# Side-chain changes in a minibinder against a hemerythrin-like protein

The target is a hemerythrin-like domain-containing protein from Dactylosporangium.

Target sequence: MFTSSAHLALPAAADLPGLLAGQQQRIEWQFQRTLAAAGEDRHAAFGELAWLIAVHESLEEEIVHPITRHLEPAEHLAEQLLDEERRISDALEDAARVDAAAGLGGTDGLIVLHGMLTAHIRREAREEFPRLRAAVAAGELQDLGDVARAAQARVTAESPARPGVPDAALVIRDVLRPTSHEVSL

Starting binder sequence: DDDDDDDDDDGDLNGLYTPETRARYRALLGAIREAMANGEASSETFSILIDQFLEVYHERLRR

The two are predicted to dock like this:
């Protein structure tokens, strides 16, 4: 049994790529829990999984991919990763809709989502994170890790997860909202 | 080799900062760290600090 997200958030020692890699490990672990669960336990596990994925993608989109896009050799990489994240978000939203309507009785949607996310995460670890470490000083990666931890703490403090199983569609919208003009300025 | 003053401004993205933006970046980062140390992650002030940091950060990377 793994510890809660608050306990997995390492003190200020984790830099930006280290924090993201830790989140990726937690997402993989939560997939296994969701696939192994059934009924109401799966519903609850899926809500937590959706939250973990949405937070991870939001931090990538807000903090990580802007650096990658700025680096000319990686400009196409950032666009490809963003396109993959949109497809993952669509698949996550589809699974959330099925879960809300009738529950995730079968695992087909979860298996598809798992395959998409696993491939995406491996691309980030192989292609994006090494570019960050080559282009950004270690001290700044540490600074950005602190900001990412703070952003995650804000979302966790405001998360509806404590009043029961979060609605994954609302979690996705809340976490990704700062990057779109949907919010009335 | 040239460790003297090239990187004493705490980052290799320094060329993207004006002095004004660098000062704002440092101030916001310090305030975020202090709020985290004080357990203030749920305050509205904390939320505003993060939004302001991200705004400065994105403007720097835009060009």
């Amino acid at each position: 049994m793994f510890t809660s997200s608050a306990h997995l958030a390492l003190p200020a020692a984790a830099d930006l790529p280290g924090l993201l890699a830790g989140q990726q490990q937690r997402i993989e672990w939560q997939f296994q829990r969701t696939l192994a669960a059934a009924g109401e336990d799966r519903h609850a596990a899926f809500g937590e999984l959706a939250w973990l994925i949405a937070v991870h993608e939001s931090l990538e989109e807000e903090i990580v991919h802007p650096i990658t896009r700025h680096l000319e050799p990686a400009e196409h990489l950032a666009e490809q990763l963003l396109d993959e994240e949109r497809r993952i978000s669509d698949a996550l939203e589809d699974a959330a809709r099925v879960d809300a309507a009738a529950g995730l009785g079968g695992t087909d949607g979860l298996i598809v989502l798992h395959g998409m996310l696993t491939a995406h995460i491996r691309r980030e670890a192989r292609e994006e994170f090494p570019r960050l470490r080559a282009a950004v000083a270690a001290g700044e990666l540490q600074d950005l890790g602190d900001v990412a931890r703070a952003a995650q703490a804000r979302v966790t403090a405001e998360s509806p997860a404590r009043p029961g199983v979060p609605d994954a569609a609302l979690v996705i919208r809340d976490v990704l909202r700062p990057t779109s003009h949907e919010v009335s300025l | 080799d040239d460790d003297d003053d090239d990187d004493d401004d705490d980052g290799d993205l320094n060329g993207l900062y004006t002095p004004e933006t660098r000062a704002r970046y440092r101030a916001l980062l310090g305030a975020i760290r202090e709020a985290m140390a004080n357990g203030e992650a749920s305050s509205e002030t904390f939320s505003i600090l993060i939004d302001q940091f991200l705004e400065v950060y994105h403007e720097r990377l835009r060009r």

All structures and effects on binding described here are computed, and none has been tested by experiment.

## The binder's second and third helices and their connecting loop

In this binder, Tyr57→Arg is predicted to reduce binding sharply. The tyrosine, in the third helix, lies against the target's Ile67 and Leu144, whereas the variant cannot be placed reliably on the target. A charged side chain is probably a poor substitute for an aromatic ring on this hydrophobic patch.

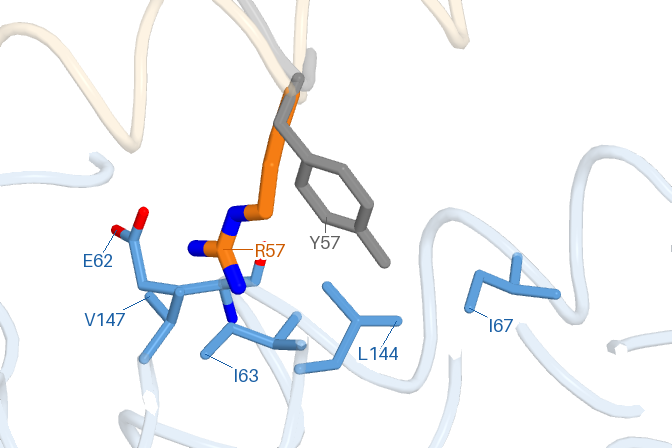
Binder Tyr57→Arg, overlaid on the earlier pose, with the old side chain in gray, the new one in orange and target residues, including Ile67 and Leu144, in blue. Only one of the repeated predictions is pictured each time, with dashes for its possible hydrogen bonds; only those that persist from model to model count as bonds in the text.

Modeled binding strength for the Leu29→Phe variant seems far lower than for the running best, still the starting design. Leu29, in the second helix, rests on the target's Asp143, and with phenylalanine no dependable complex emerges. The larger, rigid ring may not fit the space.

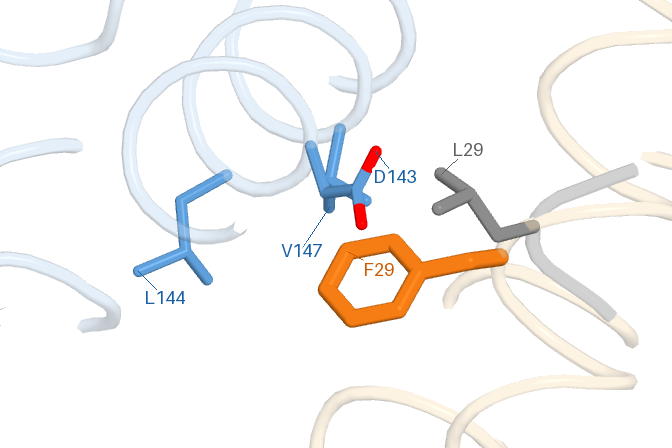
Binder Leu29→Phe beside target Asp143, Leu144 and Val147.

Against the running best, Asp10→Asn with Leu29→Arg likely loses heavily on predicted binding. The binder's Asp10 has no lasting partner, and the variant has no trustworthy placement, although arginine could in principle pair with the target's Asp143. Position 29 is the likelier cause, given the previous trial, but the mutations are not separated.

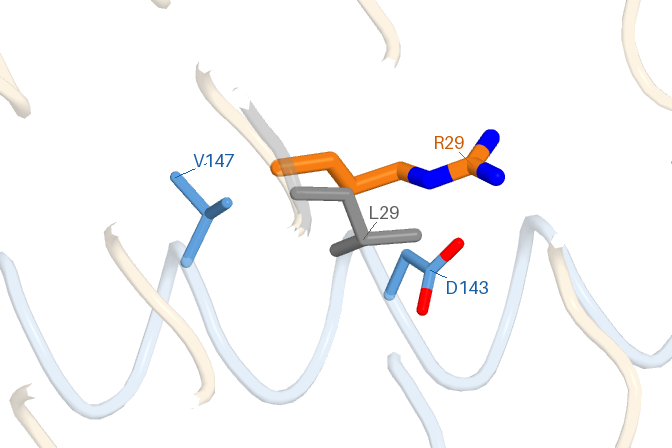
Binder Leu29→Arg near target Asp143 and Val147.

In this binder, Ser42→Thr is not expected to alter binding appreciably. The loop serine only grazes the target's Ala157, while threonine, with its added methyl group, settles against it. The binder's Ser47 also gains a hydrogen bond to the target's Glu158, but these small additions seem to count for little, and the mutation is not kept.

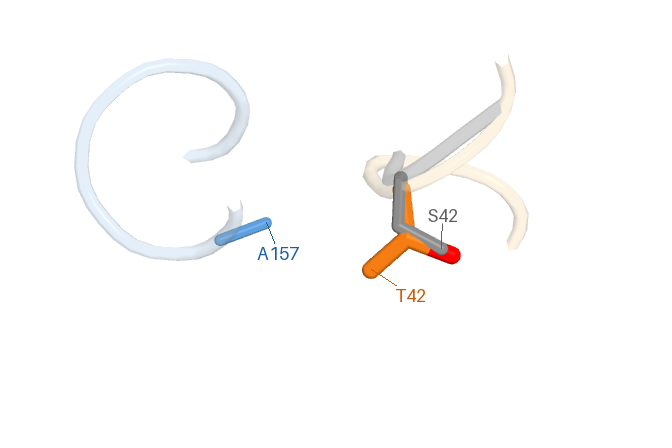
Binder Ser42→Thr beside target Ala157.

Computed binding for the Phe53→Glu variant seems much weaker than for the running best. The phenylalanine, in the third helix, covers the target's Val147, and the variant finds no convincing bound arrangement. Burying a carboxylate against this nonpolar surface would plausibly cost hydration with nothing in return.

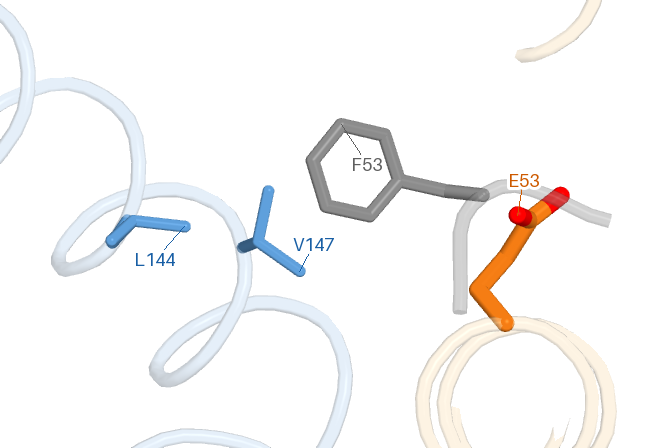
Binder Phe53→Glu, overlaid on the earlier pose, with target Leu144 and Val147.

Against the running best, Ala41→Leu likely ties on predicted binding. This loop position exchanges packing against the target's Ala153 for a backbone hydrogen bond to its Arg154, while the binder's Asp51 loses its salt bridge to that arginine. The changes may offset one another, and the starting design stands.

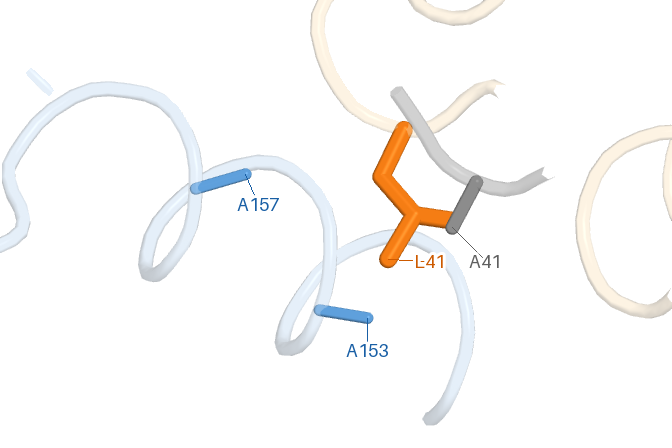
Binder Ala41→Leu near target Ala153 and Ala157.

## The first helix and the margins of the interface

In this binder, Asp12→Glu together with Ala41→Glu is predicted to boost binding, and the pair becomes the running best. Asp12, in the first helix, touches the target's Ala137 and hydrogen-bonds to its backbone, but sits near the like-charged target Glu140. Glu12 instead lies against the target's Leu71 and forms a backbone-to-backbone hydrogen bond with its Ala135. Binder Leu13 also reaches target Ile67, and binder Tyr25 hydrogen-bonds to Glu140.

Glu41 simply retains the contact with the target's Ala153. Relief of charge repulsion at position 12 is a reasonable explanation, although neither mutation is tested alone.

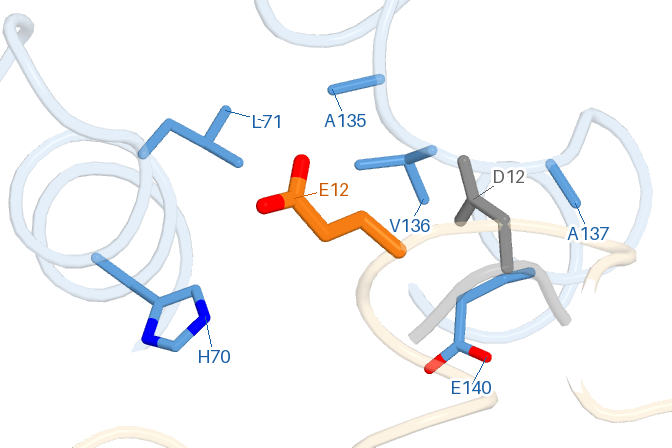
Binder Asp12→Glu among target Leu71, Ala135, Ala137 and Glu140.

Predicted binding for the variant with Leu16→Thr and Ser42→Ile falls far below that of the new running best. Leu16 leans on the target's His70, and after the two mutations the binder's position becomes uncertain. The shorter, polar threonine may give up useful packing, or isoleucine may crowd a loop site that tolerates threonine.

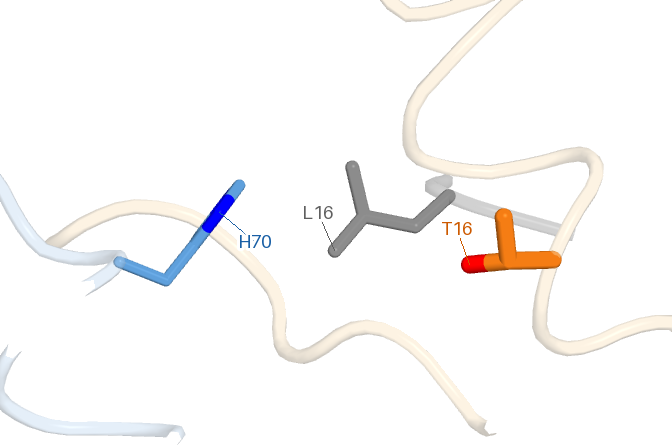
Binder Leu16→Thr, overlaid on the earlier pose, with target His70.

Against the running best, Arg26→Lys likely ties on modeled binding and is not adopted. The arginine, in the second helix, has no persistent target contact, and lysine merely brushes the target's Asp143. Keeping the same charge at a marginal site presumably changes little.

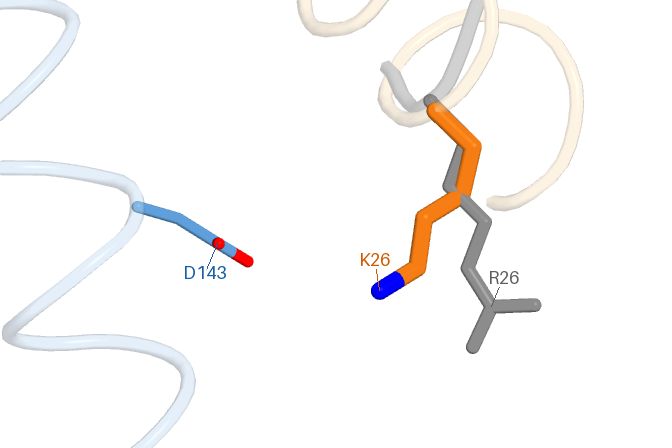
Binder Arg26→Lys near target Asp143.

## The third helix and its neighbors

In this binder, Glu55→Arg leaves predicted binding essentially unchanged, so Glu55 stays. Neither side chain engages the target steadily, which probably explains why reversing the charge is tolerated. The salt bridge between binder Asp51 and target Arg154 again disappears without evident cost.

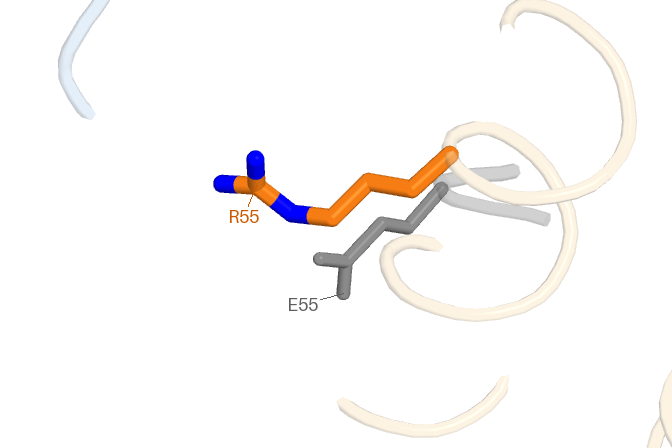
Binder Glu55→Arg, with no target residue close enough to be drawn.

Modeled binding strength for the Phe53→His variant seems lower than for the running best. Phenylalanine here spans the target's Leu144 and Val147, whereas histidine keeps only Val147, and binder Tyr25 loses its hydrogen bond to target Glu140. A smaller, more polar ring apparently covers the hydrophobic patch less well.

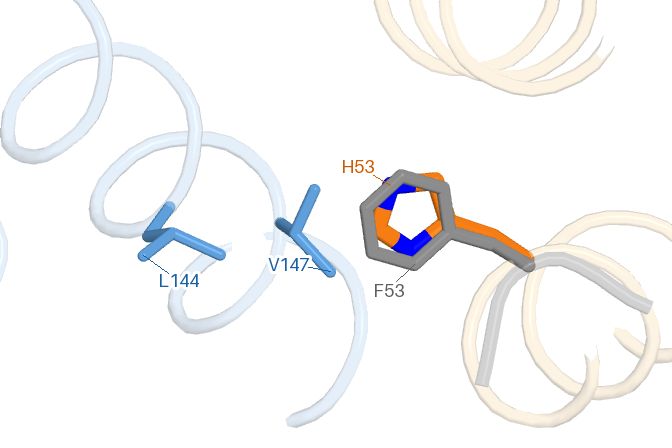
Binder Phe53→His beside target Leu144 and Val147.

Against the running best, Glu41→Met with Phe53→Leu is expected to lose on binding by a wide margin. Leu53, like histidine, holds the target's Val147 but not its Leu144. The binder shifts, its Met41 and Met36 are out of contact with target Ala153, and its Tyr25 no longer bonds to target Glu140. Hydrophobicity alone may be insufficient at position 53, though the loop mutation could share the blame.

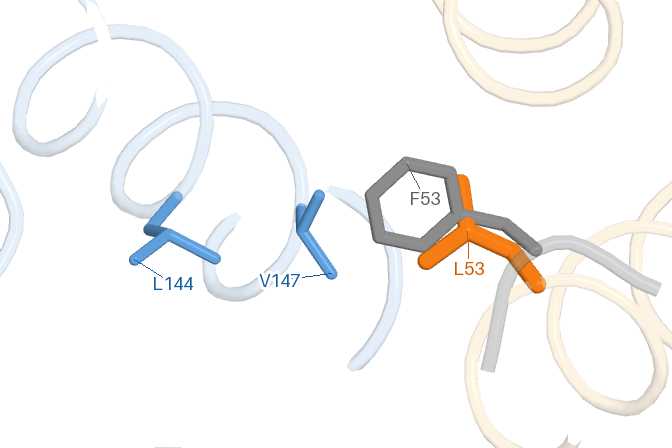
Binder Phe53→Leu beside target Leu144 and Val147.

In this binder, combining Arg33→Lys with Ser47→His greatly reduces computed binding. Lys33, in the second helix, preserves the salt bridges to the target's Asp143 and Asp146. His47 keeps most of serine's contacts with the target's Arg154 and Glu158, losing the side-chain hydrogen bond to Arg154. Such modest differences do not explain so large a loss.

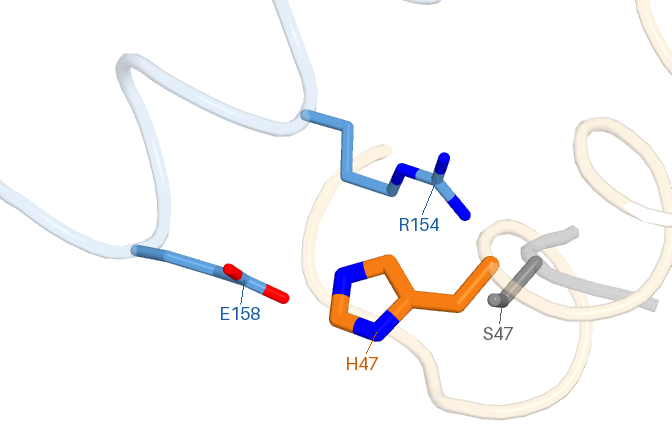
Binder Ser47→His beside target Arg154 and Glu158.

## The target surface around Leu71 and Glu140

Predicted binding strength for the Glu12→Leu variant is higher than for the running best, and the mutation is carried forward. Leucine keeps the contact with the target's Leu71 and adds its Val136. The backbone bond to target Ala135 gives way to hydrogen bonds from the backbone of binder Leu12, Leu13 and Asn14 to target Glu140, which releases binder Tyr25. Leu13 meanwhile moves from the target's Ile67 and Val136 to its Leu144.

A nonpolar side chain probably suits these nonpolar neighbors better, and removing the negative charge may let Glu140 approach the start of the first helix.

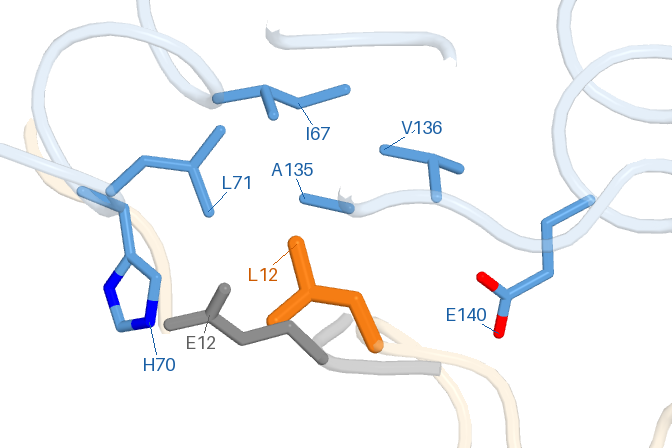
Binder Glu12→Leu among target Leu71, Ala135, Val136 and Glu140.

## The target helix around Ala153 and Arg154

Against the running best, Phe46→Leu with Ser47→Lys likely loses on predicted binding. Leu46 still meets the target's Ala150 and Arg154, but Lys47 lies against Arg154 without serine's hydrogen bonds. The binder moves, and its Leu12 and Leu13 lose their backbone bonds to target Glu140, although new bonds form to target Asp143 and Glu158. Either a positive charge beside Arg154 or the smaller side chain at position 46 could drive this displacement.

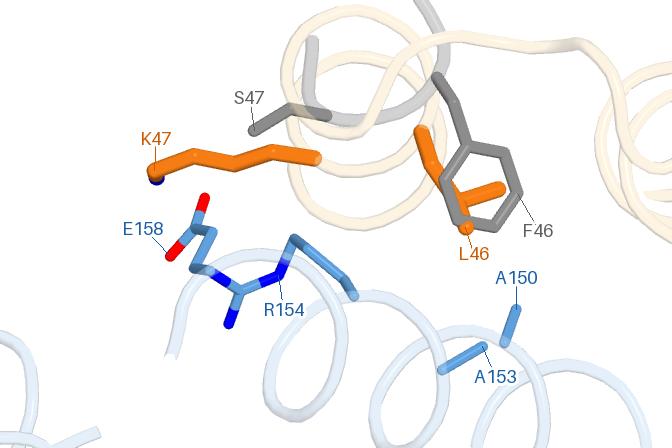
Binder Phe46→Leu and Ser47→Lys with target Ala150, Ala153, Arg154 and Glu158.

In this binder, Ser47→Ala with Asp51→Asn makes little difference to modeled binding, and neither is retained. Ala47 touches the target's Arg154 without hydrogen bonding, and Asn51 trades the salt bridge for glancing contact with target residues Val175 to Pro178. Arg154 instead bonds to the backbone of binder Glu41, Ser42 and Ser43, which may compensate.

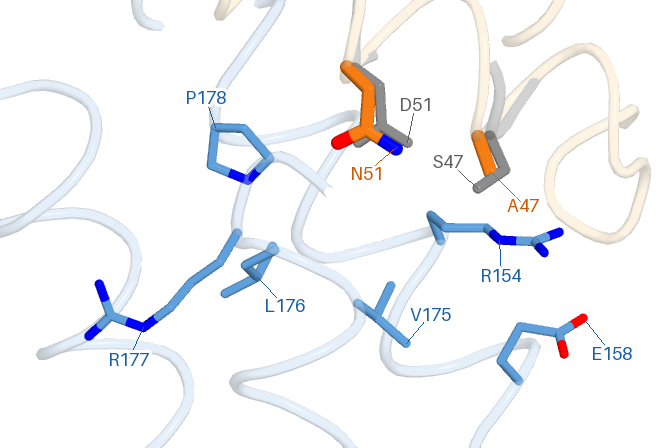
Binder Ser47→Ala and Asp51→Asn with target Arg154, Glu158 and Val175 to Pro178.

Computed binding for the variant with Arg26→Lys and Glu41→Pro seems far weaker than for the running best. Position 26 still has no stable partner, and Pro41 loses the contact with the target's Ala153. The binder shifts, parting its Leu12 from target Leu71 and its Leu13 from target Glu140. Since Arg26→Lys alone is neutral in an earlier background, proline is the likelier cause, perhaps because it restricts the loop's backbone.

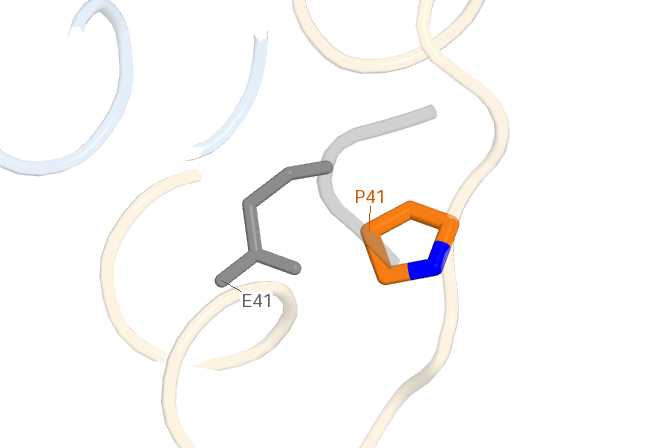
Binder Glu41→Pro, with the old binder overlaid on the new pose and no target residue close enough to be drawn.

## The interface as a whole

The best design overall carries Asp12→Leu and Ala41→Glu. It is predicted to bind better than the starting design, through a confidently modeled interface.

Final binder sequence: DDDDDDDDDDGLLNGLYTPETRARYRALLGAIREAMANGEESSETFSILIDQFLEVYHERLRR

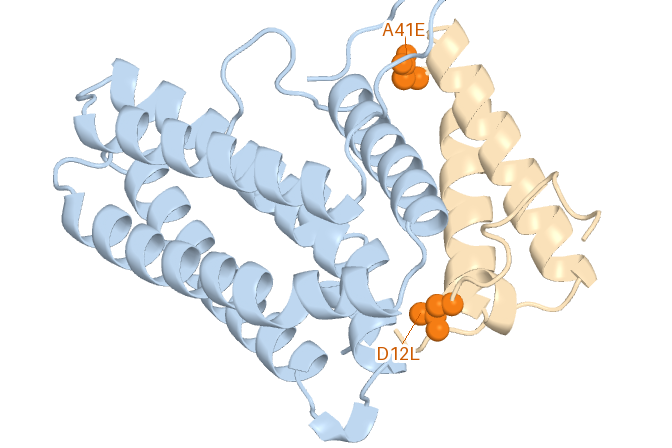
The final complex, with the target in pale blue, the binder in pale orange and the changed side chains, Leu12 and Glu41, as orange spheres.

The predictions favor a binder with aromatic residues at its hydrophobic center: Phe53 over the target's Leu144 and Val147, and Tyr57 against its Ile63, Ile67 and Leu144. They prefer leucine at binder position 29, and leucine over an acid at position 12, where it meets the target's Leu71 and Val136 while the nearby backbone bonds to target Glu140. The best design also keeps binder Leu16 on target His70, Arg33 paired with target Asp143 and Asp146, and Phe46 on target Ala150 and Arg154, although the evidence for these comes from paired mutations.

The substitutions tried at binder positions 51 and 55, and at 26 alone, appear tolerated, and the salt bridge to the target's Arg154 seems dispensable. The predictions disfavor the charged replacements at binder positions 53 and 57, a smaller ring at 53 and extra bulk at 29. More tentatively, they argue against large or basic residues at 47 and against proline at 41.